# Side-chain replacements in a nanobody against a phosphopantetheine-binding protein

A phenylalanine presents its aromatic ring from a helix of the target, a phosphopantetheine-binding protein from Actinomycetes. The site around it mixes aliphatic side chains with aspartates and lysines, and the binder facing it is a nanobody of 122 residues.

Target sequence: MDESKKVQTMESSPRSHSADLDFSGSADVLELVRSVWRDVLDFEPDDDIGFFDSGGDSHLLFVLVDRLSKASGQKLKTIEVLKADTVSGQADLLIRLRQAQPENSTDDS

Starting nanobody: QVQLQESGGGLVQAGGSLRLSCAASGTIFNVFYMGWYRQAPGKERELVASIIIGDRIYYADSVKGRFTISRDNAKNTVYLQMNSLKPEDTAVYYCAVLVTSEDDEYYLKEYWGQGTQVTVSS

Predicted structure:
Amino acid sequence: MDESKKVQTMESSPRSHSADLDFSGSADVLELVRSVWRDVLDFEPDDDIGFFDSGGDSHLLFVLVDRLSKASGQKLKTIEVLKADTVSGQADLLIRLRQAQPENSTDDS
Amino acid sequence: QVQLQESGGGLVQAGGSLRLSCAASGTIFNVFYMGWYRQAPGKERELVASIIIGDRIYYADSVKGRFTISRDNAKNTVYLQMNSLKPEDTAVYYCAVLVTSEDDEYYLKEYWGQGTQVTVSS
Repeated sequence: MDESKKVQTMESSPRSHSADLDFSGSADVLELVRSVWRDVLDFEPDDDIGFFDSGGDSHLLFVLVDRLSKASGQKLKTIEVLKADTVSGQADLLIRLRQAQPENSTDDS
Repeated sequence: QVQLQESGGGLVQAGGSLRLSCAASGTIFNVFYMGWYRQAPGKERELVASIIIGDRIYYADSVKGRFTISRDNAKNTVYLQMNSLKPEDTAVYYCAVLVTSEDDEYYLKEYWGQGTQVTVSS
């Protein structure tokens, strides 16, 4: 019984109505990216300041890509993370990749 | 299989100029990041300037307005024009490039030059 289900704050989305734009779950993705940056850079990032402007370098970029991939469950290409540059840009990247994934998990493994 | 060949270092008087070059050669690759780093004795290596795909350029505050990074894609070469040099710029300067591997865009390979000494005398 190896579940880390200590947090059950997932409310069954009552209605993703028109109040927000098209990107569902964007706040959770943004915080995920923010937390990874915090861990890599050892300080709180600004969402719109670039990685290298925030004290990142080429070695830390490799660590960032690895950590984002593991945290998001997505296999990220380094060039895509580079081009996205900021916390906000990388969150948008992750949302786009999630939306492109086949949601019909027709698994009958 | 990728080699970086640096040149342009040397001794210069304060106020002078130097131009560093870093040429990449070897196997087929796409260069997505080119940067110049420096390390002075007893200090940690620091990023000086970089250019990222899409032409985003970064400069460390200590060199803004004095240094200019540029690239020549046809020659796979990155340059650092260093003007108004100060004794504090004395360091070994390294170039680094980040490329994708030839058949796996999920891996970034990092290559470094051997470094070139820049010495600015007062």

Numbering is sequential along each chain and follows no antibody scheme. Every structure and every change in binding described here is computed, and none is measured. Each candidate is built from the incumbent, the best design so far, and compared with it.

## L98V and E105P

In the binder's CDR3, L98 grazes target S58, and E105 forms a salt bridge with target K77. Replacing them with valine and proline appears, in the model, to impair binding, and the starting design stays. The candidate has no reliable placement on the target. Proline removes a charge and constrains the backbone, which may matter, but its effect cannot be separated from the valine's.

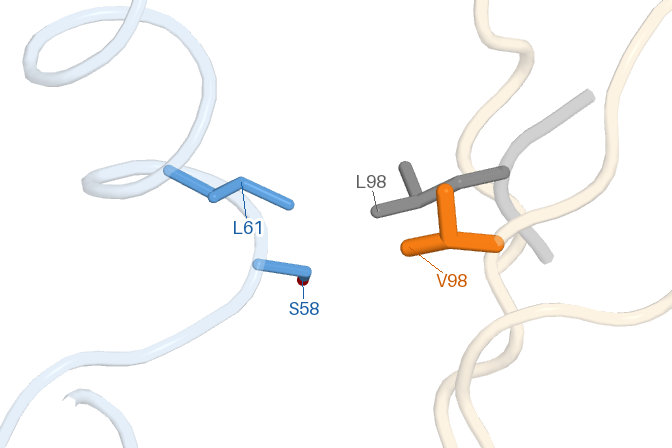
L98V is shown near target S58 and L61, with the old side chain gray, the new one orange and the target's residues blue. These views use one predicted model apiece and draw its polar contacts as dashes; the description keeps to bonds found in a majority of the models.

## L98A and Y106F

This candidate trims binder L98, beside target S58, to alanine and removes the hydroxyl from CDR3 Y106, which rests against target K77. The predicted outcome for engagement of the target is a loss, and neither replacement is kept. The pose is too uncertain to show whether the missing bulk or the missing hydroxyl is responsible.

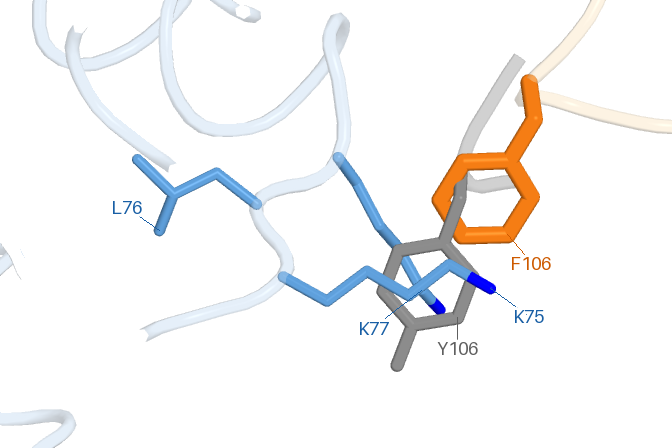
Y106F is shown with target K75, L76 and K77.

## I52W and E110L

Binder I52, in CDR2, lies against target L82, while E110, in CDR3, hydrogen-bonds to target S58. With tryptophan and leucine in their places, the modelled binder plausibly binds worse, so the incumbent stands. No dependable complex emerges. Leucine's side chain cannot accept a hydrogen bond, which is one possible cost.

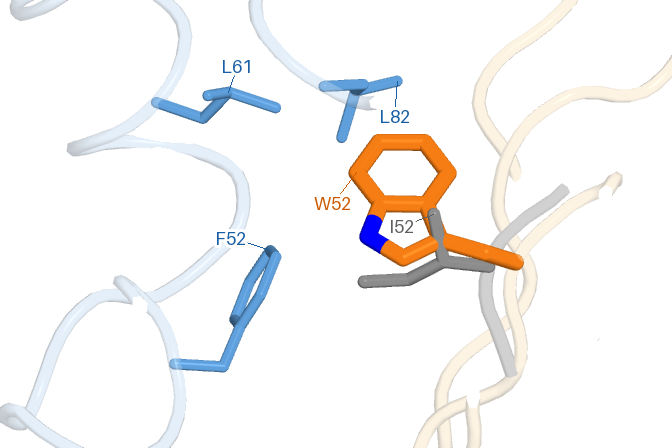
I52W is shown near target F52, L61 and L82, with the candidate laid onto the earlier design's pose.

## Y33F and Y107S

Binder Y33, in CDR1, meets the ring of target F52, whereas Y107, in CDR3, has no lasting contact. The change to phenylalanine and serine is predicted to be roughly neutral for binding and is not adopted. F33 keeps the ring contact, and S107 stays uninvolved. Elsewhere, binder I53 reaches target L82 and binder L108 reaches target F62, without evident benefit. Neither the hydroxyl at 33 nor the ring at 107 seems essential.

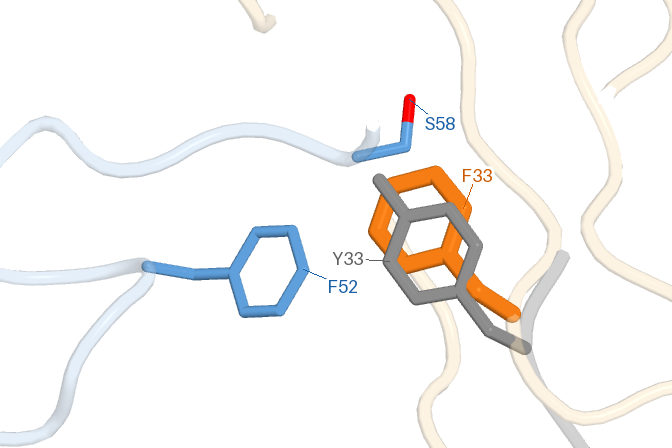
Y33F is shown with target F52 and S58.

## Y33Q and Y106Q

Glutamine replaces both binder Y33, against target F52, and binder Y106, against target K77. Predicted binding gets worse, and the starting design remains. The model cannot place this candidate with confidence, so the cause is unclear, although flexible amides may substitute poorly for the rings in this setting.

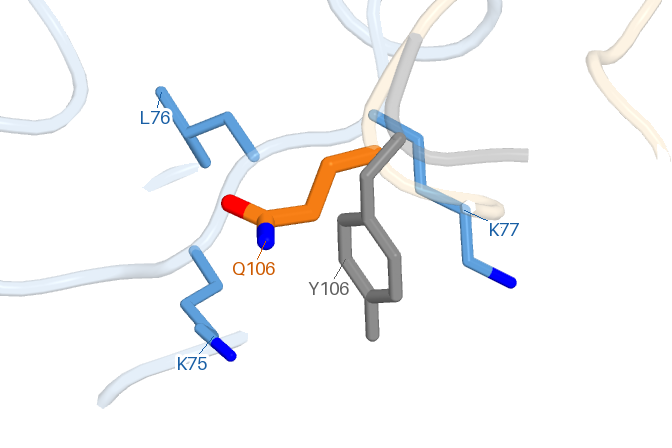
Y106Q is shown with target K75, L76 and K77.

## Y33R and I53E

Here charges replace binder Y33, against target F52, and CDR2 I53, against target K83. Relative to the incumbent, the pair is predicted to favor complex formation strongly, and this candidate takes over.

R33 still lies along target F52 and adds a salt bridge to target D53, while binder E53 only brushes K83. Binder L108 gains target F62 but leaves T78, and binder F32 leaves target I79. Arginine plausibly suits its position because it can both cover a ring and pair with the adjacent acid, though the gain belongs to both replacements together.

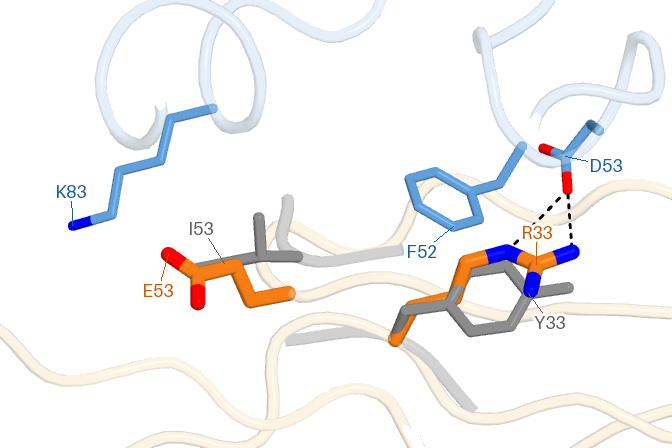
Y33R and I53E are shown with target F52, D53 and K83, with the old binder laid onto the new pose.

## I52F and E110V

In the new incumbent, binder I52 skims target D85, and E110 sits against target S58 and hydrogen-bonds to it. Phenylalanine and valine at these positions appear to impair predicted binding severely and are discarded. The new ring spreads over target L82, K83 and D85, but V110 merely grazes target F52. Binder T100 also loses target I79, and L108 loses target F62. The added CDR2 contact probably cannot compensate for a loosened CDR3.

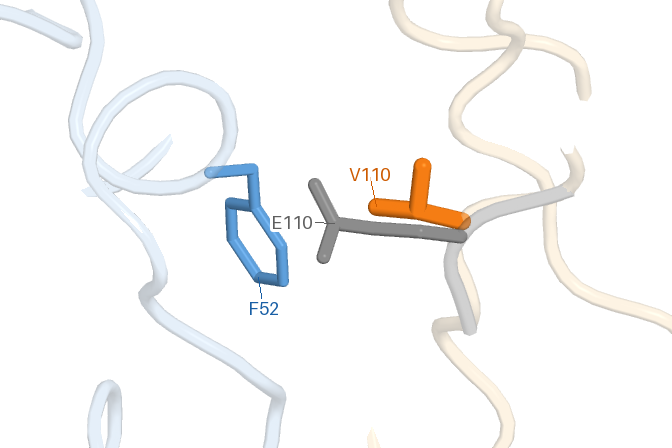
E110V is shown near target F52, with the old binder laid onto the new pose.

## R33H and E110N

Histidine replaces binder R33, which engages target F52 and D53, and asparagine replaces E110, the partner of target S58. The computed outcome is a large loss, leaving the incumbent in place. H33 retains the ring contact but offers D53 a hydrogen bond instead of a salt bridge, and N110 hardly reaches S58. Both side chains are shorter and normally uncharged, so polarity alone seems insufficient.

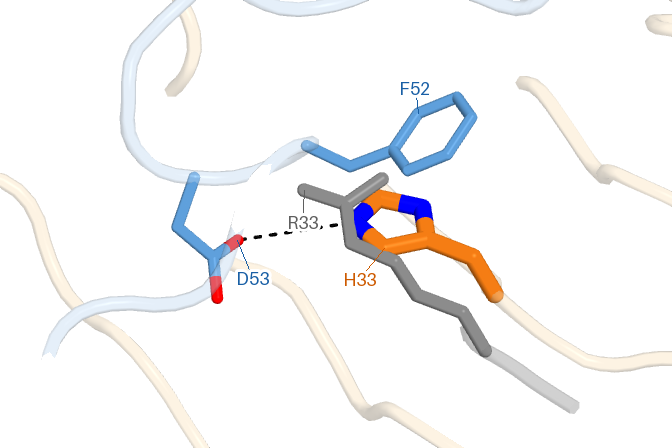
R33H is shown with target F52 and D53.

## R33K and L98A

Binder R33, paired with target D53 beside F52, becomes lysine, and L98, now against target F52 and L82, becomes alanine. The modelled binder plausibly binds far worse, and the candidate is dropped. It has no trustworthy pose. Lysine keeps the charge but lacks arginine's flat guanidinium group, while alanine gives up nonpolar surface, and either could be the cause.

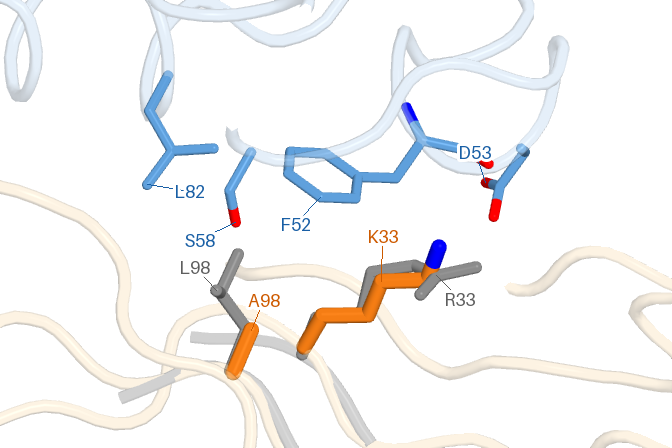
R33K and L98A are shown with target F52, D53, S58 and L82, with the candidate laid onto the earlier design's pose.

## F32V and E53D

Binder F32, in CDR1, covers target L82 and K83, and binder E53 lightly touches K83. The change to valine and aspartate is predicted to hurt binding greatly and is not retained. V32 holds only L82, while the new aspartate lies against K83 and forms a salt bridge with it. Since this extra charge pair accompanies a loss, the missing ring is the likelier explanation.

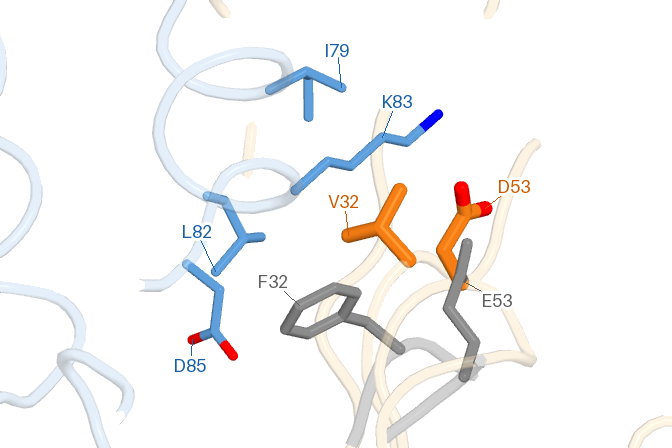
F32V and E53D are shown with target I79, L82, K83 and D85.

## I57T and L98V

Threonine replaces binder I57, a CDR2 residue with no steady partner, and valine replaces L98, which contacts target F52 and L82. Predicted binding gets better, and the candidate becomes the incumbent.

T57 makes no stable contact, and V98 keeps only F52. However, binder L108 now meets target T78 and L82, and the backbone of binder E105 hydrogen-bonds to that of target I79. A smaller residue at 98 may let CDR3 settle closer, although T57 could contribute indirectly. The earlier loss involving L98V came with E105P and a different parent, so it says little about valine itself.

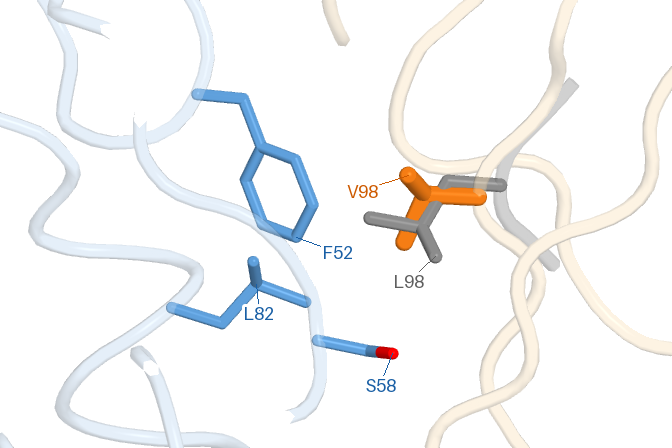
L98V is shown with target F52, S58 and L82.

## Y106N and L108V

Within CDR3, Y106 leans on target K77, and L108 touches target S58, L61, T78 and L82. Asparagine and valine here seem, in the prediction, to favor complex formation, and both are carried forward. N106 exchanges the K77 contact for a hydrogen bond to target T78. V108 leaves S58 but keeps L61, T78 and L82. The short amide may have a suitable reach for the threonine, while valine preserves the nonpolar fit with less bulk, but neither is tested alone.

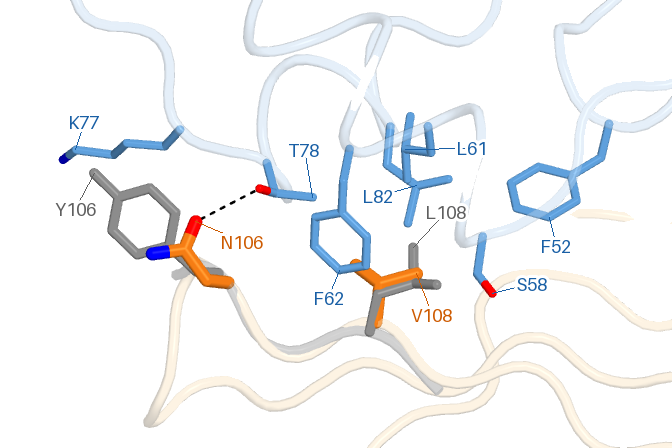
L108V and Y106N are shown with target F52, S58, L61, F62, K77, T78 and L82.

## I52M and Y58L

In CDR2, binder I52 just reaches target D85, and Y58 rests on target I49 and D53. Methionine and leucine appear to impair modelled binding, and the incumbent is unchanged. M52 makes fuller contact with D85, and L58 keeps both of the tyrosine's partners, so the contacts do not explain the decline.

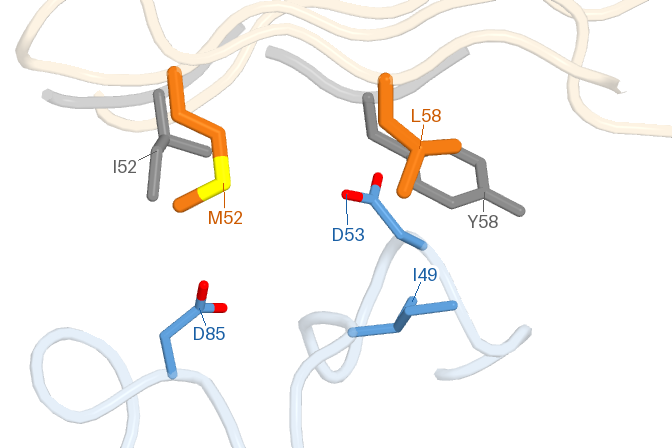
Y58L and I52M are shown with target I49, D53 and D85.

## F32Y and I52Y

Tyrosines replace binder F32, over target L82 and K83, and binder I52, at the edge of target D85. The predicted outcome is essentially no change, so the incumbent holds. Y32 preserves both contacts and hydrogen-bonds to the L82 backbone, while Y52 lies against target D53 and hydrogen-bonds to it. These bonds may only repay the cost of taking the hydroxyls out of water. Position 52 can apparently accommodate a ring, at least in this combination.

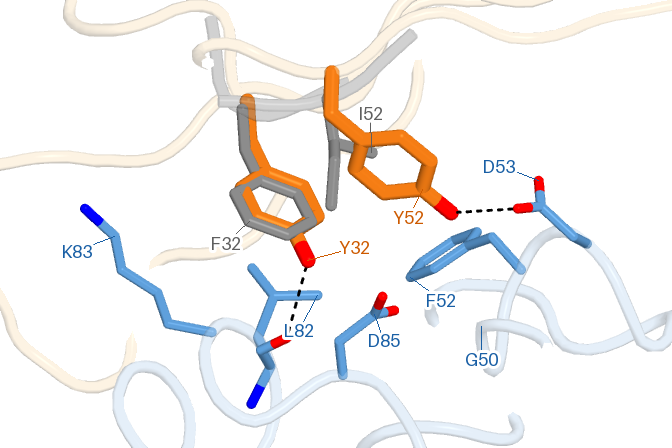
F32Y and I52Y are shown with target G50, F52, D53, L82, K83 and D85.

## E105H and V108W

Binder E105 lies along target K77, forms a salt bridge with it and shares a backbone hydrogen bond with target I79. V108 contacts target L61, T78 and L82. With histidine and tryptophan in place, the modelled binder plausibly binds far worse, and both are rejected.

W108 adds target S58 and F62, and binder E110 gains a hydrogen bond to S58. Yet H105 retains only a faint touch on I79, and binder N106 loses its bond to T78. The lost charge, the added bulk or both may unseat this stretch of the loop.

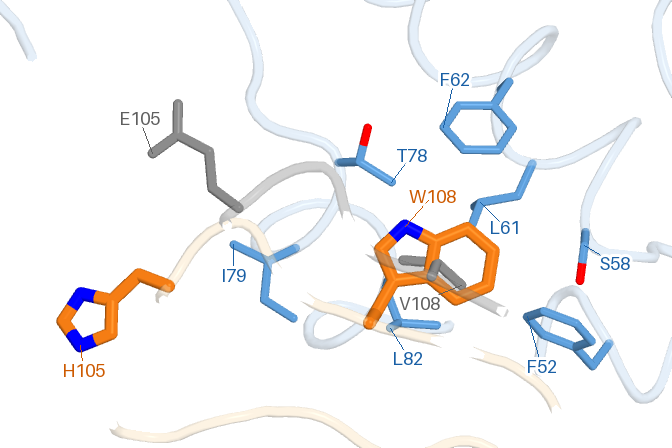
V108W and E105H are shown with target F52, S58, L61, F62, T78, I79 and L82.

## F32A and E105R

Alanine replaces binder F32, which covers target L82 and K83, and arginine replaces E105, the partner of target K77 and I79. The change is computed to hurt binding severely and is set aside. A32 scarcely reaches L82. R105 lies against K77 and I79 and keeps the backbone bond, but places a positive charge beside the lysine. Lost packing and repulsion are both credible causes.

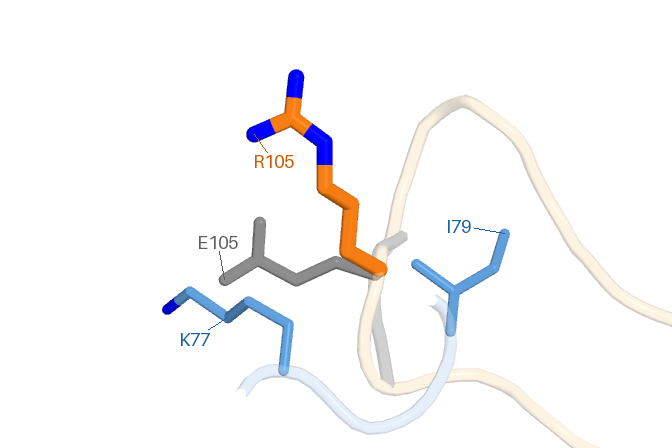
E105R is shown with target K77 and I79.

## E53W and V98T

Binder E53, now in a salt bridge with target K83, becomes tryptophan, and V98, against target F52, becomes threonine. Predicted binding gets worse, and the incumbent stays. W53 finds no consistent partner, T98 maintains the ring contact, and binder E110 gains a hydrogen bond to target S58. The broken salt bridge is the most visible cost, though a hydroxyl beside the phenylalanine may also be unfavorable.

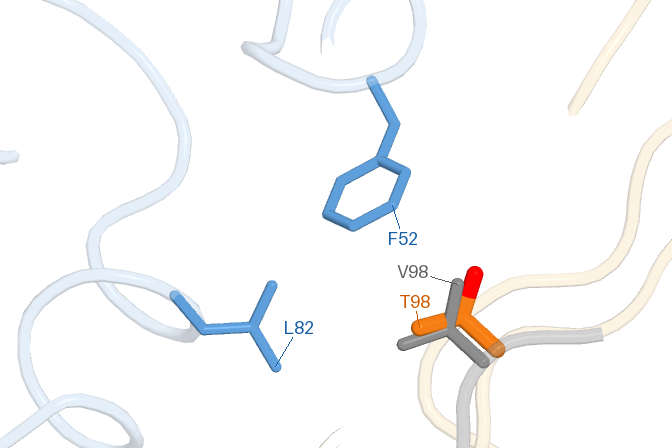
V98T is shown with target F52 and L82.

## F32L and R56G

Leucine replaces binder F32, against target L82 and K83, and glycine replaces CDR2 R56, which pairs with target D85. Relative to the incumbent, these replacements are predicted to disfavor complex formation strongly and are not kept. L32 preserves both contacts, but G56 has no lasting partner, and binder E53 loses its salt bridge to K83. CDR2 probably suffers from losing its charge pairs, and glycine may also make the loop more mobile.

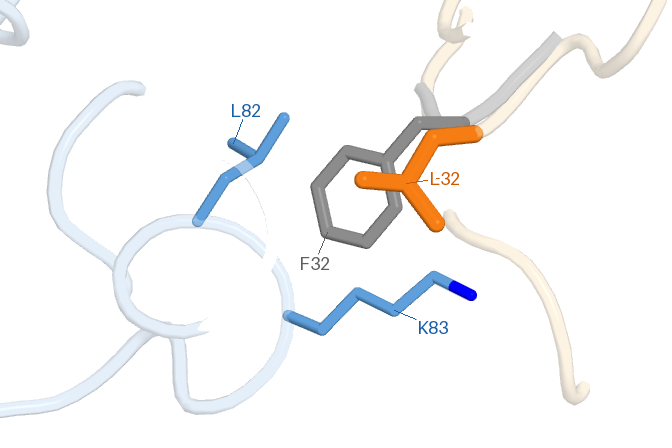
F32L is shown with target L82 and K83.

## The resulting design

The best design is the candidate that introduces Y106N and L108V, and it also carries Y33R, I53E, I57T and L98V. It is predicted to bind far better than the starting nanobody, with a confidently modelled interface.

Final nanobody: QVQLQESGGGLVQAGGSLRLSCAASGTIFNVFRMGWYRQAPGKERELVASIIEGDRTYYADSVKGRFTISRDNAKNTVYLQMNSLKPEDTAVYYCAVVVTSEDDENYVKEYWGQGTQVTVSS

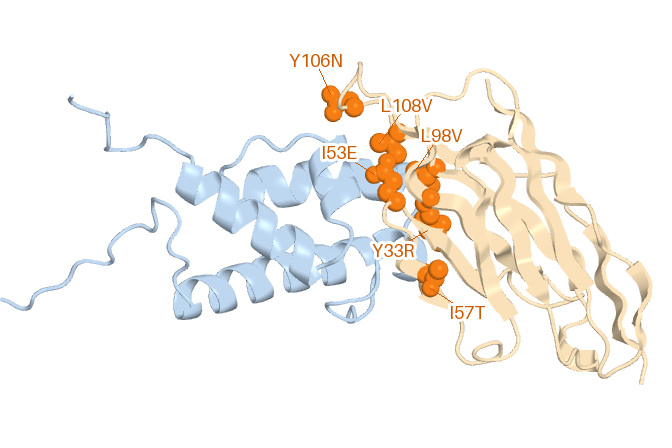
The whole final complex is shown with the target pale blue, the binder pale orange and the side chains that differ from the start as orange spheres.

## What the target asks of a binder

Because the replacements come in pairs, preferences at single positions remain inferences. The predictions favor arginine at binder position 33, lying against target F52 and pairing with target D53, an acid also contacted by binder L47, S50 and Y58. They favor complementary charges elsewhere too: binder E53 for target K83, R56 for target D85 and E105 for target K77.

Among the packing positions, the predictions favor an aromatic ring at binder 32, over target L82 and K83, and compact valines at 98, against target F52, and at 108, against target L61, T78 and L82. CDR3 is further held by binder T100 and the E105 backbone at target I79, by N106 bonding to target T78, and by E110 bonding to the backbone of target S58.

The changes to avoid are those that accompany predicted losses: removing the ring at 32, reducing 98 to alanine, enlarging 108 to tryptophan, or giving up R33, R56, E105 or E110. Additional contacts offer no assurance of better predicted binding when they come at the expense of these charge pairs and hydrogen bonds.